The surface this nanobody covers is a groove-like patch where a helix runs beside a short strand and its neighboring loops. Hydrophobic side chains sit near the middle, with glutamates, arginines, glutamines and a lysine around them. The target is a DUF6538 domain-containing protein from Pacificimonas flava, possibly just one domain of it.

Target sequence: MPGPWPHPRSGMFYFRKAIPKDLRPWFEGRHEVKISLQTSDLELARARYAELDAECRQKLILAKSASSHT

Starting nanobody: QVQLQESGGGLVQAGGSLRLSCAASGRTDSIFAMGWFRQAPGKEREFVATILWEIGKPYYTDSVKGRFTISRDNAKNTVYLQMNSLKPDDTAVYYCAAIVRYATDRYRPGNYDYWGQGTQVTVSS

Modelled complex:
Amino acid sequence: MPGPWPHPRSGMFYFRKAIPKDLRPWFEGRHEVKISLQTSDLELARARYAELDAECRQKLILAKSASSHT
Amino acid sequence: QVQLQESGGGLVQAGGSLRLSCAASGRTDSIFAMGWFRQAPGKEREFVATILWEIGKPYYTDSVKGRFTISRDNAKNTVYLQMNSLKPDDTAVYYCAAIVRYATDRYRPGNYDYWGQGTQVTVSS
Repeated sequence: MPGPWPHPRSGMFYFRKAIPKDLRPWFEGRHEVKISLQTSDLELARARYAELDAECRQKLILAKSASSHT
Repeated sequence: QVQLQESGGGLVQAGGSLRLSCAASGRTDSIFAMGWFRQAPGKEREFVATILWEIGKPYYTDSVKGRFTISRDNAKNTVYLQMNSLKPDDTAVYYCAAIVRYATDRYRPGNYDYWGQGTQVTVSS
């Protein structure tokens, strides 16, 4: 399962989450959400990843609900 | 490094609507969240709404839920606040604010890195 993604040069961690193809219209057509976690500390990165993952899942749930009405 | 310019304020009767806009310029690629705060005379600046920029997830203070809607246009680097069913208690200077660093608490003004000049919203009874 994906977790914080370490940038190969800086070692800064990123949140990266693929957007399911059928939900991309609710994300401006983007294929992924990519956000710097602004830390090279793995423990802090894991905590921040978990927070953003929860926020992203809630957004995906809303998008999935909207798409089922079409 | 980020400049914020609000617009759309004005005088409106109770029950009316206004739409605020906030255009961001400068180093906008680092924006984590944008939001709105308001300040009435003699009171502390208070949280109204915020949106996580990349995810697009909005948050509201309880007193505006169901009446206000925050949205964003990533192509224009602009955040909007649609204010419906306005009440005299909504009278304040409304400030746009942005966070350019990771922040878990996005409700406190002290966690926002950049601020606009403010736009006056006056709701007459």

Residues are numbered sequentially along each chain, with no antibody numbering scheme. All structures and binding changes here are computed predictions, not observations. Each mutant is built on the best design so far, the working design, and compared with it.

What does Lys57Asp do in the binder's CDR2? Predicted binding is sharply reduced. The lysine forms a salt bridge with target Glu55 and both hydrogen bonds to and rests against target Gln58. The mutant has no reliable docked position, plausibly because aspartate brings a negative charge toward Glu55.

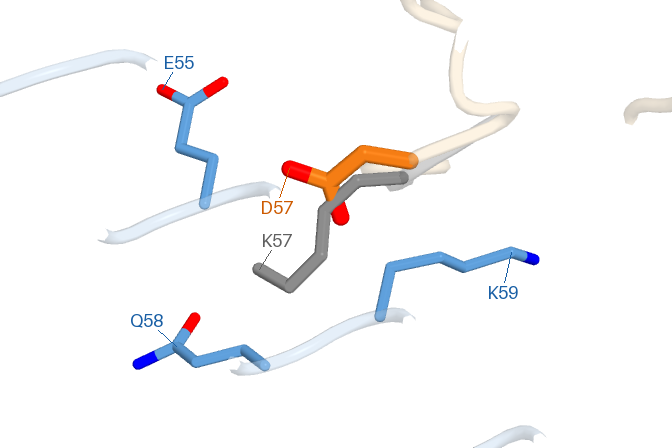
Lys57Asp with target Glu55, Gln58 and Lys59; in the close-ups, the old side chain is gray, the new one orange and the target's residues blue. Here and below, any dashes link polar atoms that lie close in one sampled model; the discussion ignores those that don't recur across predictions.

How does Arg106Glu, in CDR3, fare? It comes out far behind in the prediction. The arginine pairs with target Glu51 and Glu55, which lie a helical turn apart. Glutamate would probably turn that attraction into repulsion, and no convincing complex emerges.

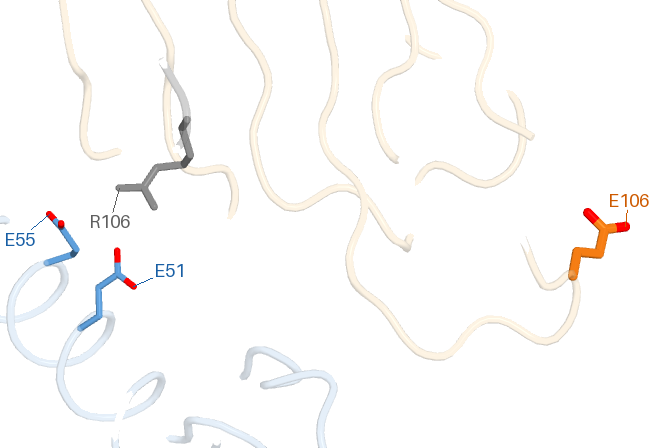
Arg106Glu laid onto the earlier design's pose, with target Glu51 and Glu55.

What about Glu54Ser/Thr104Arg, in CDR2 and CDR3? This mutant is expected to be a weaker binder. Ser54 keeps the backbone hydrogen bond to target Arg30 and the contact with target Ile35, but gives up the salt bridge to Arg30. Arg104 replaces threonine's hydrogen bond to target Glu51 with a salt bridge. Meanwhile, binder Arg106 loses its own bridge to Glu51, and binder Tyr102 loses a hydrogen bond to the backbone of target Arg48. The new arginine may simply be competing for a partner, though either mutation could be responsible.

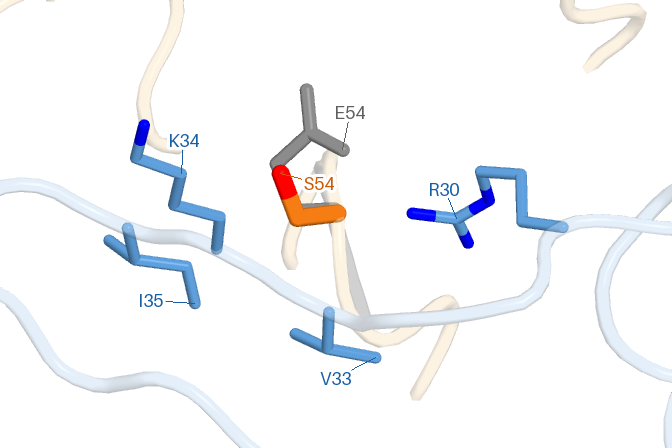
Glu54Ser with target Arg30, Val33, Lys34 and Ile35.

What happens with Glu54Val/Ile55Trp/Thr104Asn? The combination is predicted to be very damaging. Binder Ile55 normally nestles among target Ile35, Glu55, Cys56 and Lys59, where tryptophan may be too bulky. Valine also removes the charge that pairs with target Arg30, and asparagine alters the side chain that bonds to target Glu51. With no trustworthy pose, these effects cannot be separated.

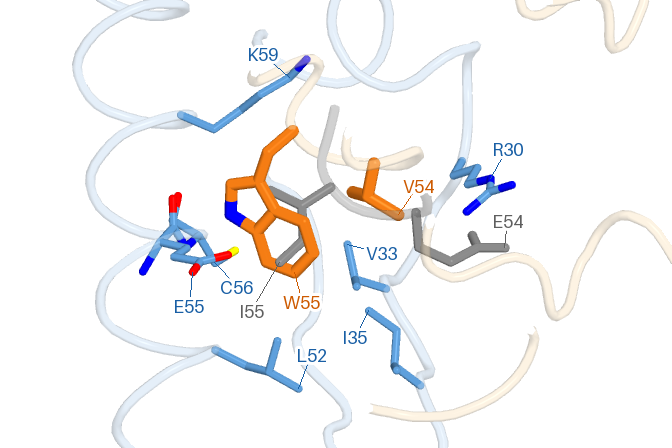
Ile55Trp and Glu54Val with target Arg30, Val33, Ile35, Leu52, Glu55, Cys56 and Lys59.

Where does Tyr102Leu, in CDR3, leave the design? Far behind in the prediction. The tyrosine lies against target Arg48, Glu51 and Leu52, hydrogen bonds to Glu51 and the backbone of Arg48, and makes a backbone hydrogen bond to target Gln38. Leucine offers neither the flat ring nor the hydroxyl, which may be why the mutant fails to dock convincingly.

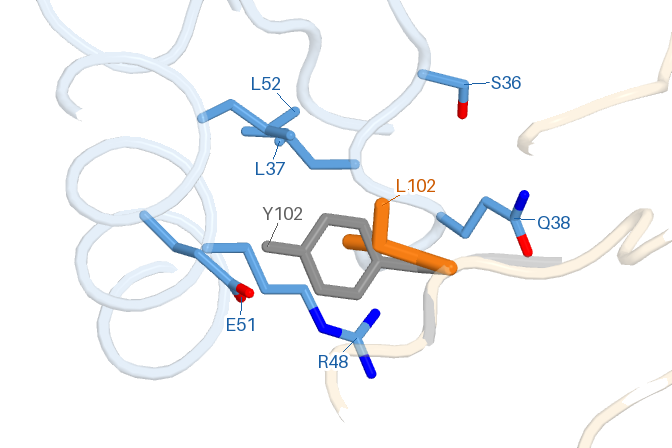
Tyr102Leu laid onto the earlier design's pose, with target Ser36, Leu37, Gln38, Arg48, Glu51 and Leu52.

And Tyr59Ala/Tyr102Met? Predicted binding is again greatly reduced, with no dependable pose. Binder Tyr59, in CDR2, touches and hydrogen bonds to target Glu55, and alanine is probably too short to reach it. Methionine at 102 is flexible but lacks tyrosine's ring and hydroxyl. Either loss could matter.

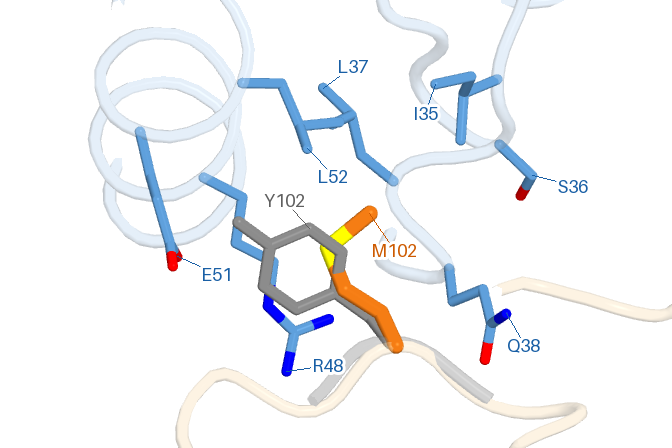
Tyr102Met laid onto the earlier design's pose, with target Ile35, Ser36, Leu37, Gln38, Arg48, Glu51 and Leu52.

What comes of Lys57Leu/Thr104Ser? Predicted binding is improved, and this becomes the working design. Leucine gives up lysine's salt bridge and hydrogen bond, and instead lies across target Glu55, Gln58 and Lys59. Polar residues have hydrocarbon stems, and these may make a good seat for it. Ser104 keeps the hydrogen bond to target Glu51 with less packing. Binder Arg106 loses its bridge to Glu51, and binder Ile55 its contact with target Glu55. Leucine is an appealing explanation for the gain, but serine may contribute too.

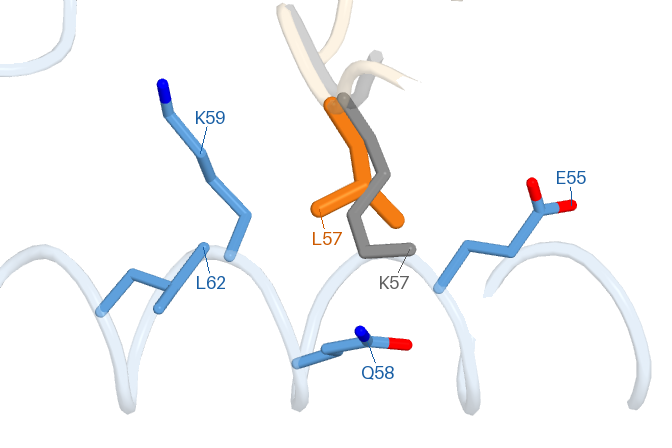
Lys57Leu with target Glu55, Gln58, Lys59 and Leu62.

How does Tyr59Asn compare? The mutant is expected to be a weaker binder. Tyrosine's hydrogen bond to target Glu55 disappears, and asparagine makes no lasting contact with the target. It can donate hydrogen bonds, but probably cannot span the distance.

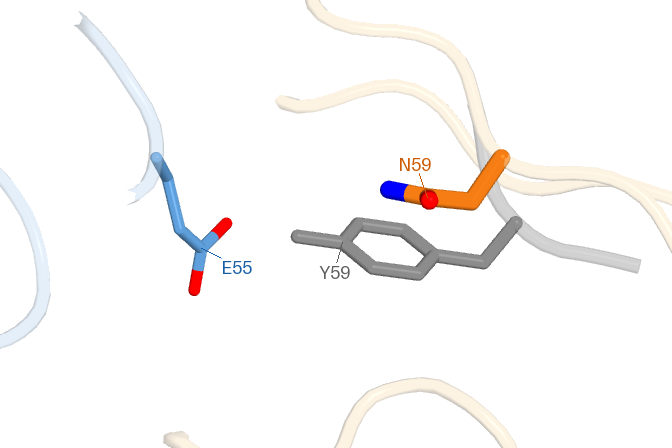
Tyr59Asn with target Glu55.

What is the effect of Phe32Met/Leu57Arg/Tyr102Trp, spread over all three CDRs? It comes out behind in the prediction. Phe32 rests on target Ile35 and Leu52, whereas methionine makes no steady contact. Arg57 restores a salt bridge to target Glu55 and still touches Gln58, but leaves Lys59. Trp102 stays against target Arg48 and Leu52, reaches Leu37 and keeps the backbone bond to Gln38, but lacks tyrosine's hydrogen bonds to Glu51 and the Arg48 backbone. The losses seem to outweigh the gains, with no single mutation clearly to blame.

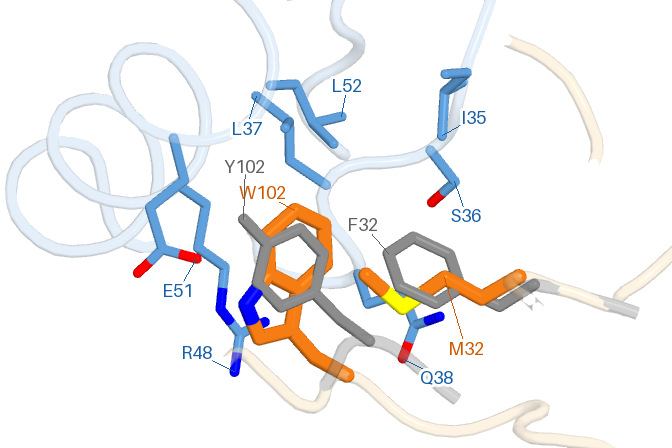
Tyr102Trp and Phe32Met with target Ile35, Ser36, Leu37, Gln38, Arg48, Glu51 and Leu52.

What does the model make of Tyr59Asp/Tyr102Thr? The pair is predicted to be severely damaging, and no credible complex forms. Aspartate puts a negative charge in place of a hydrogen bond donor to target Glu55. Threonine has a hydroxyl, but presumably cannot hold it where tyrosine does or cover target Arg48 and Leu52.

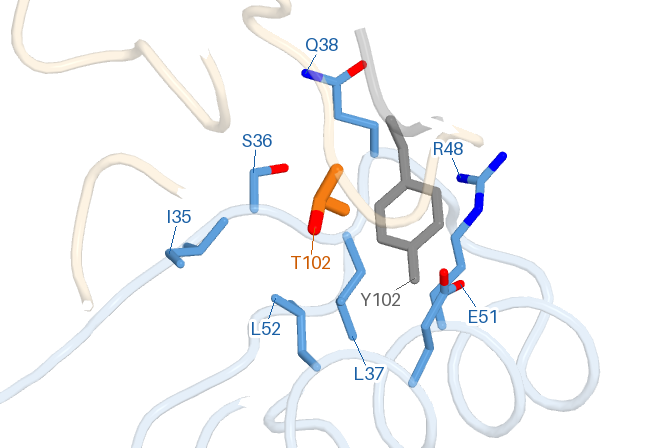
Tyr102Thr with target Ile35, Ser36, Leu37, Gln38, Arg48, Glu51 and Leu52.

What follows from Ala103Pro, in CDR3? The mutation is predicted to be advantageous and joins the working design. Neither alanine nor proline has a steady contact with the target. Elsewhere, binder Ile55 gains a backbone hydrogen bond to target Lys59 and a contact with target Glu55. Binder Tyr59 trades its hydrogen bond to Glu55 for packing, and binder Ser104 lets go of target Glu51. Proline may stiffen the loop beside Tyr102 in a useful shape, but the contacts alone do not explain the gain.

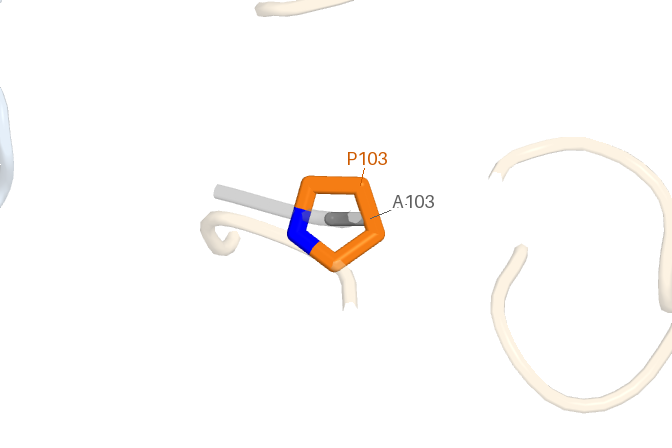
Ala103Pro, with no target residue close enough to be drawn.

How about Val100His, in the same loop? Predicted binding is steeply reduced. Both residues make a backbone hydrogen bond to target Gln38. Binder Tyr59 regains its hydrogen bond to target Glu55, while binder Ile55 loses its bond to target Lys59. These small changes hardly account for so large a drop; perhaps the branched valine supports the loop's shape.

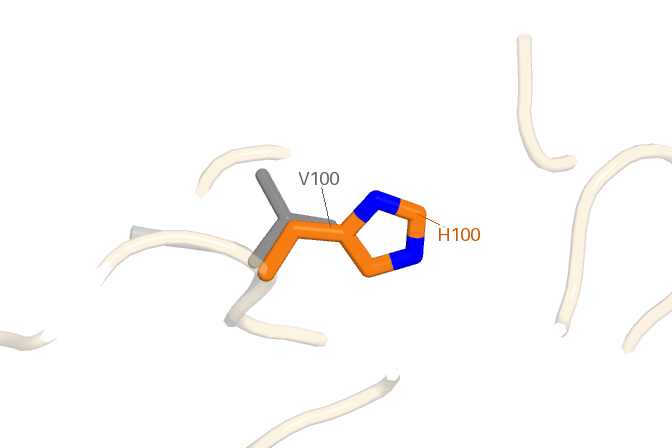
Val100His, with no target residue near enough to be drawn.

What does Leu57Trp bring? The mutant is expected to be a much weaker binder. Tryptophan still touches target Glu55 and Lys59, but leaves Gln58 for Val33 and Cys56. Its neighbors rearrange: binder Leu52 and Ile55 lose target Glu55, and binder Glu54 loses target Ile35. New contacts appear, including binder Ile55 with target Val33 and a backbone bond from binder Pro58 to target Lys59. Even so, the large ring seems to disturb the fit of CDR2.

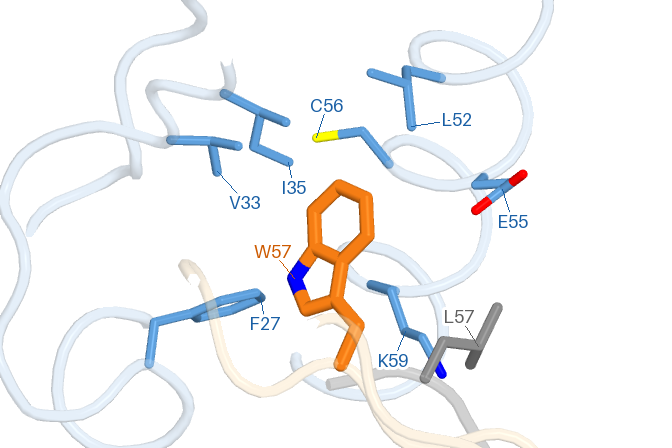
Leu57Trp with target Phe27, Val33, Ile35, Leu52, Glu55, Cys56 and Lys59.

What happens with Arg101Ile, in CDR3? Predicted binding is essentially unchanged, and the mutation is not kept. Either side chain only grazes target Gln38, which suggests that the charge here matters little. Binder Tyr59 recovers its hydrogen bond to target Glu55 without evident benefit.

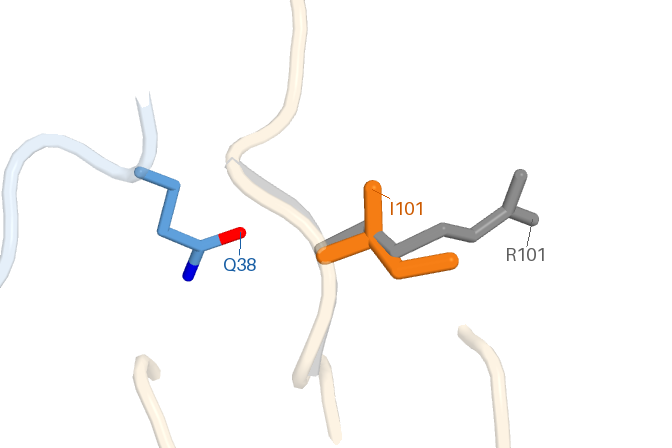
Arg101Ile with target Gln38.

How does Ser104Gly/Asp105Glu/Asn111Ser turn out? It falls far behind in the prediction. None of these CDR3 positions holds a steady target contact before or after, yet the binder shifts on the target and its Ile55 loses the backbone bond to target Lys59. Glycine might loosen the loop, or the longer glutamate might unsettle it, but the cause is unresolved.

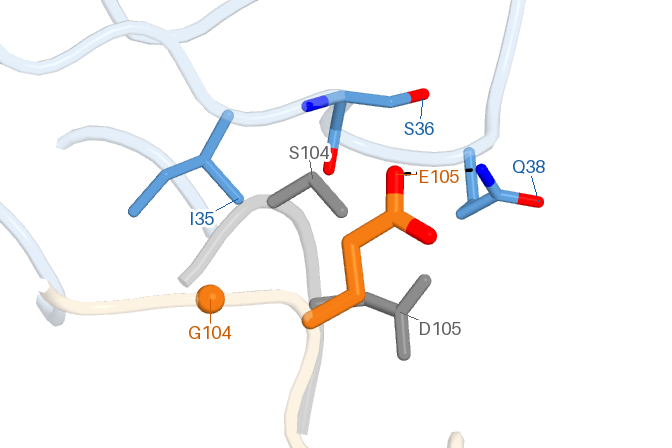
Asp105Glu and Ser104Gly, with the old binder laid onto the new pose and target Ile35, Ser36 and Gln38 drawn.

And what of Glu54Ile/Tyr107Arg/Asn111Ser? This mutant comes out ahead in the prediction, and all three mutations enter the working design. Ile54 abandons the salt bridge and backbone bond to target Arg30, packing against that residue as well as Ile35. In the binder's framework, Asn74 now hydrogen bonds to Arg30 and touches target Glu28, though Asp73 comes close to Glu28's like charge. Binder Ile55 loses its bond to target Lys59, and binder Tyr59 its packing on target Glu55. Positions 107 and 111 have no steady target contact before or after. Hydrophobic packing at 54 may help, but indirect effects from CDR3 cannot be excluded.

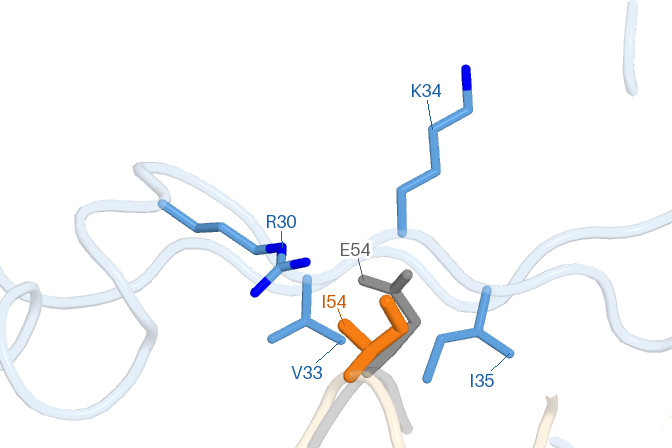
Glu54Ile with target Arg30, Val33, Lys34 and Ile35.

What does Arg106Ser do? Predicted binding is reduced. The salt bridge to target Glu55 vanishes, serine finds no lasting partner, and the binder adopts a different pose. Since a neutral replacement also does worse, the arginine itself probably helps hold the binder in place.

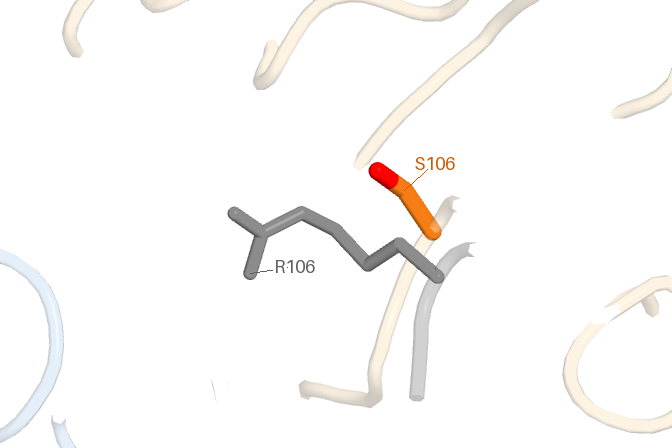
Arg106Ser, with the old binder laid onto the new pose and no target residue close enough to be drawn.

The best design overall carries Glu54Ile/Lys57Leu/Ala103Pro/Thr104Ser/Tyr107Arg/Asn111Ser. It is expected to be a much stronger binder than the start, and its interface is modelled with confidence.

Final nanobody: QVQLQESGGGLVQAGGSLRLSCAASGRTDSIFAMGWFRQAPGKEREFVATILWIIGLPYYTDSVKGRFTISRDNAKNTVYLQMNSLKPDDTAVYYCAAIVRYPSDRRRPGSYDYWGQGTQVTVSS

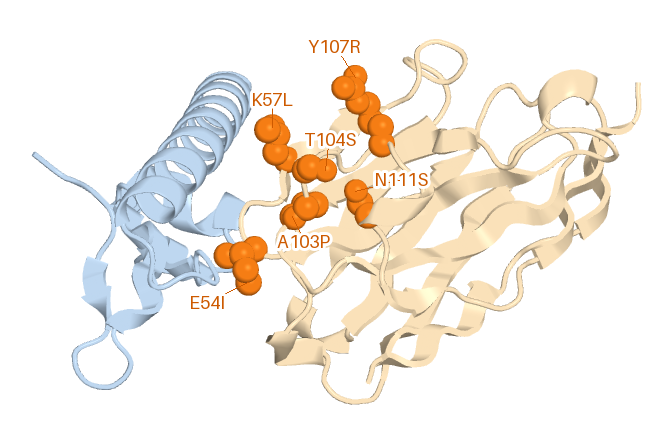
The whole final complex, with the target pale blue, the binder pale orange and side chains that differ from the start as orange spheres.

For this target, the predictions favor a tyrosine at binder position 102, where ring, hydroxyl and backbone together engage target Gln38, Arg48, Glu51 and Leu52. They favor arginine at 106, facing target Glu55, and tyrosine over asparagine at 59, although Tyr59 has no steady contact in the final complex. Binder Phe32 and Ile55 cover the hydrophobic patch around target Ile35 and are sensible to keep, though neither was changed alone.

In CDR2, the favored designs carry medium-sized hydrophobic side chains: Ile54 against target Arg30 and Ile35, and Leu57 across target Glu55, Gln58 and Lys59. Both arrived with other mutations, but they show that a salt bridge can be given up while predicted binding improves. In CDR3, the predictions favor Val100 and Pro103, possibly for loop shape, while position 101 tolerates isoleucine. They argue against acidic side chains facing target Glu51 and Glu55, against tryptophan at 57, and against assuming that a loop residue is free to change just because it does not touch the target.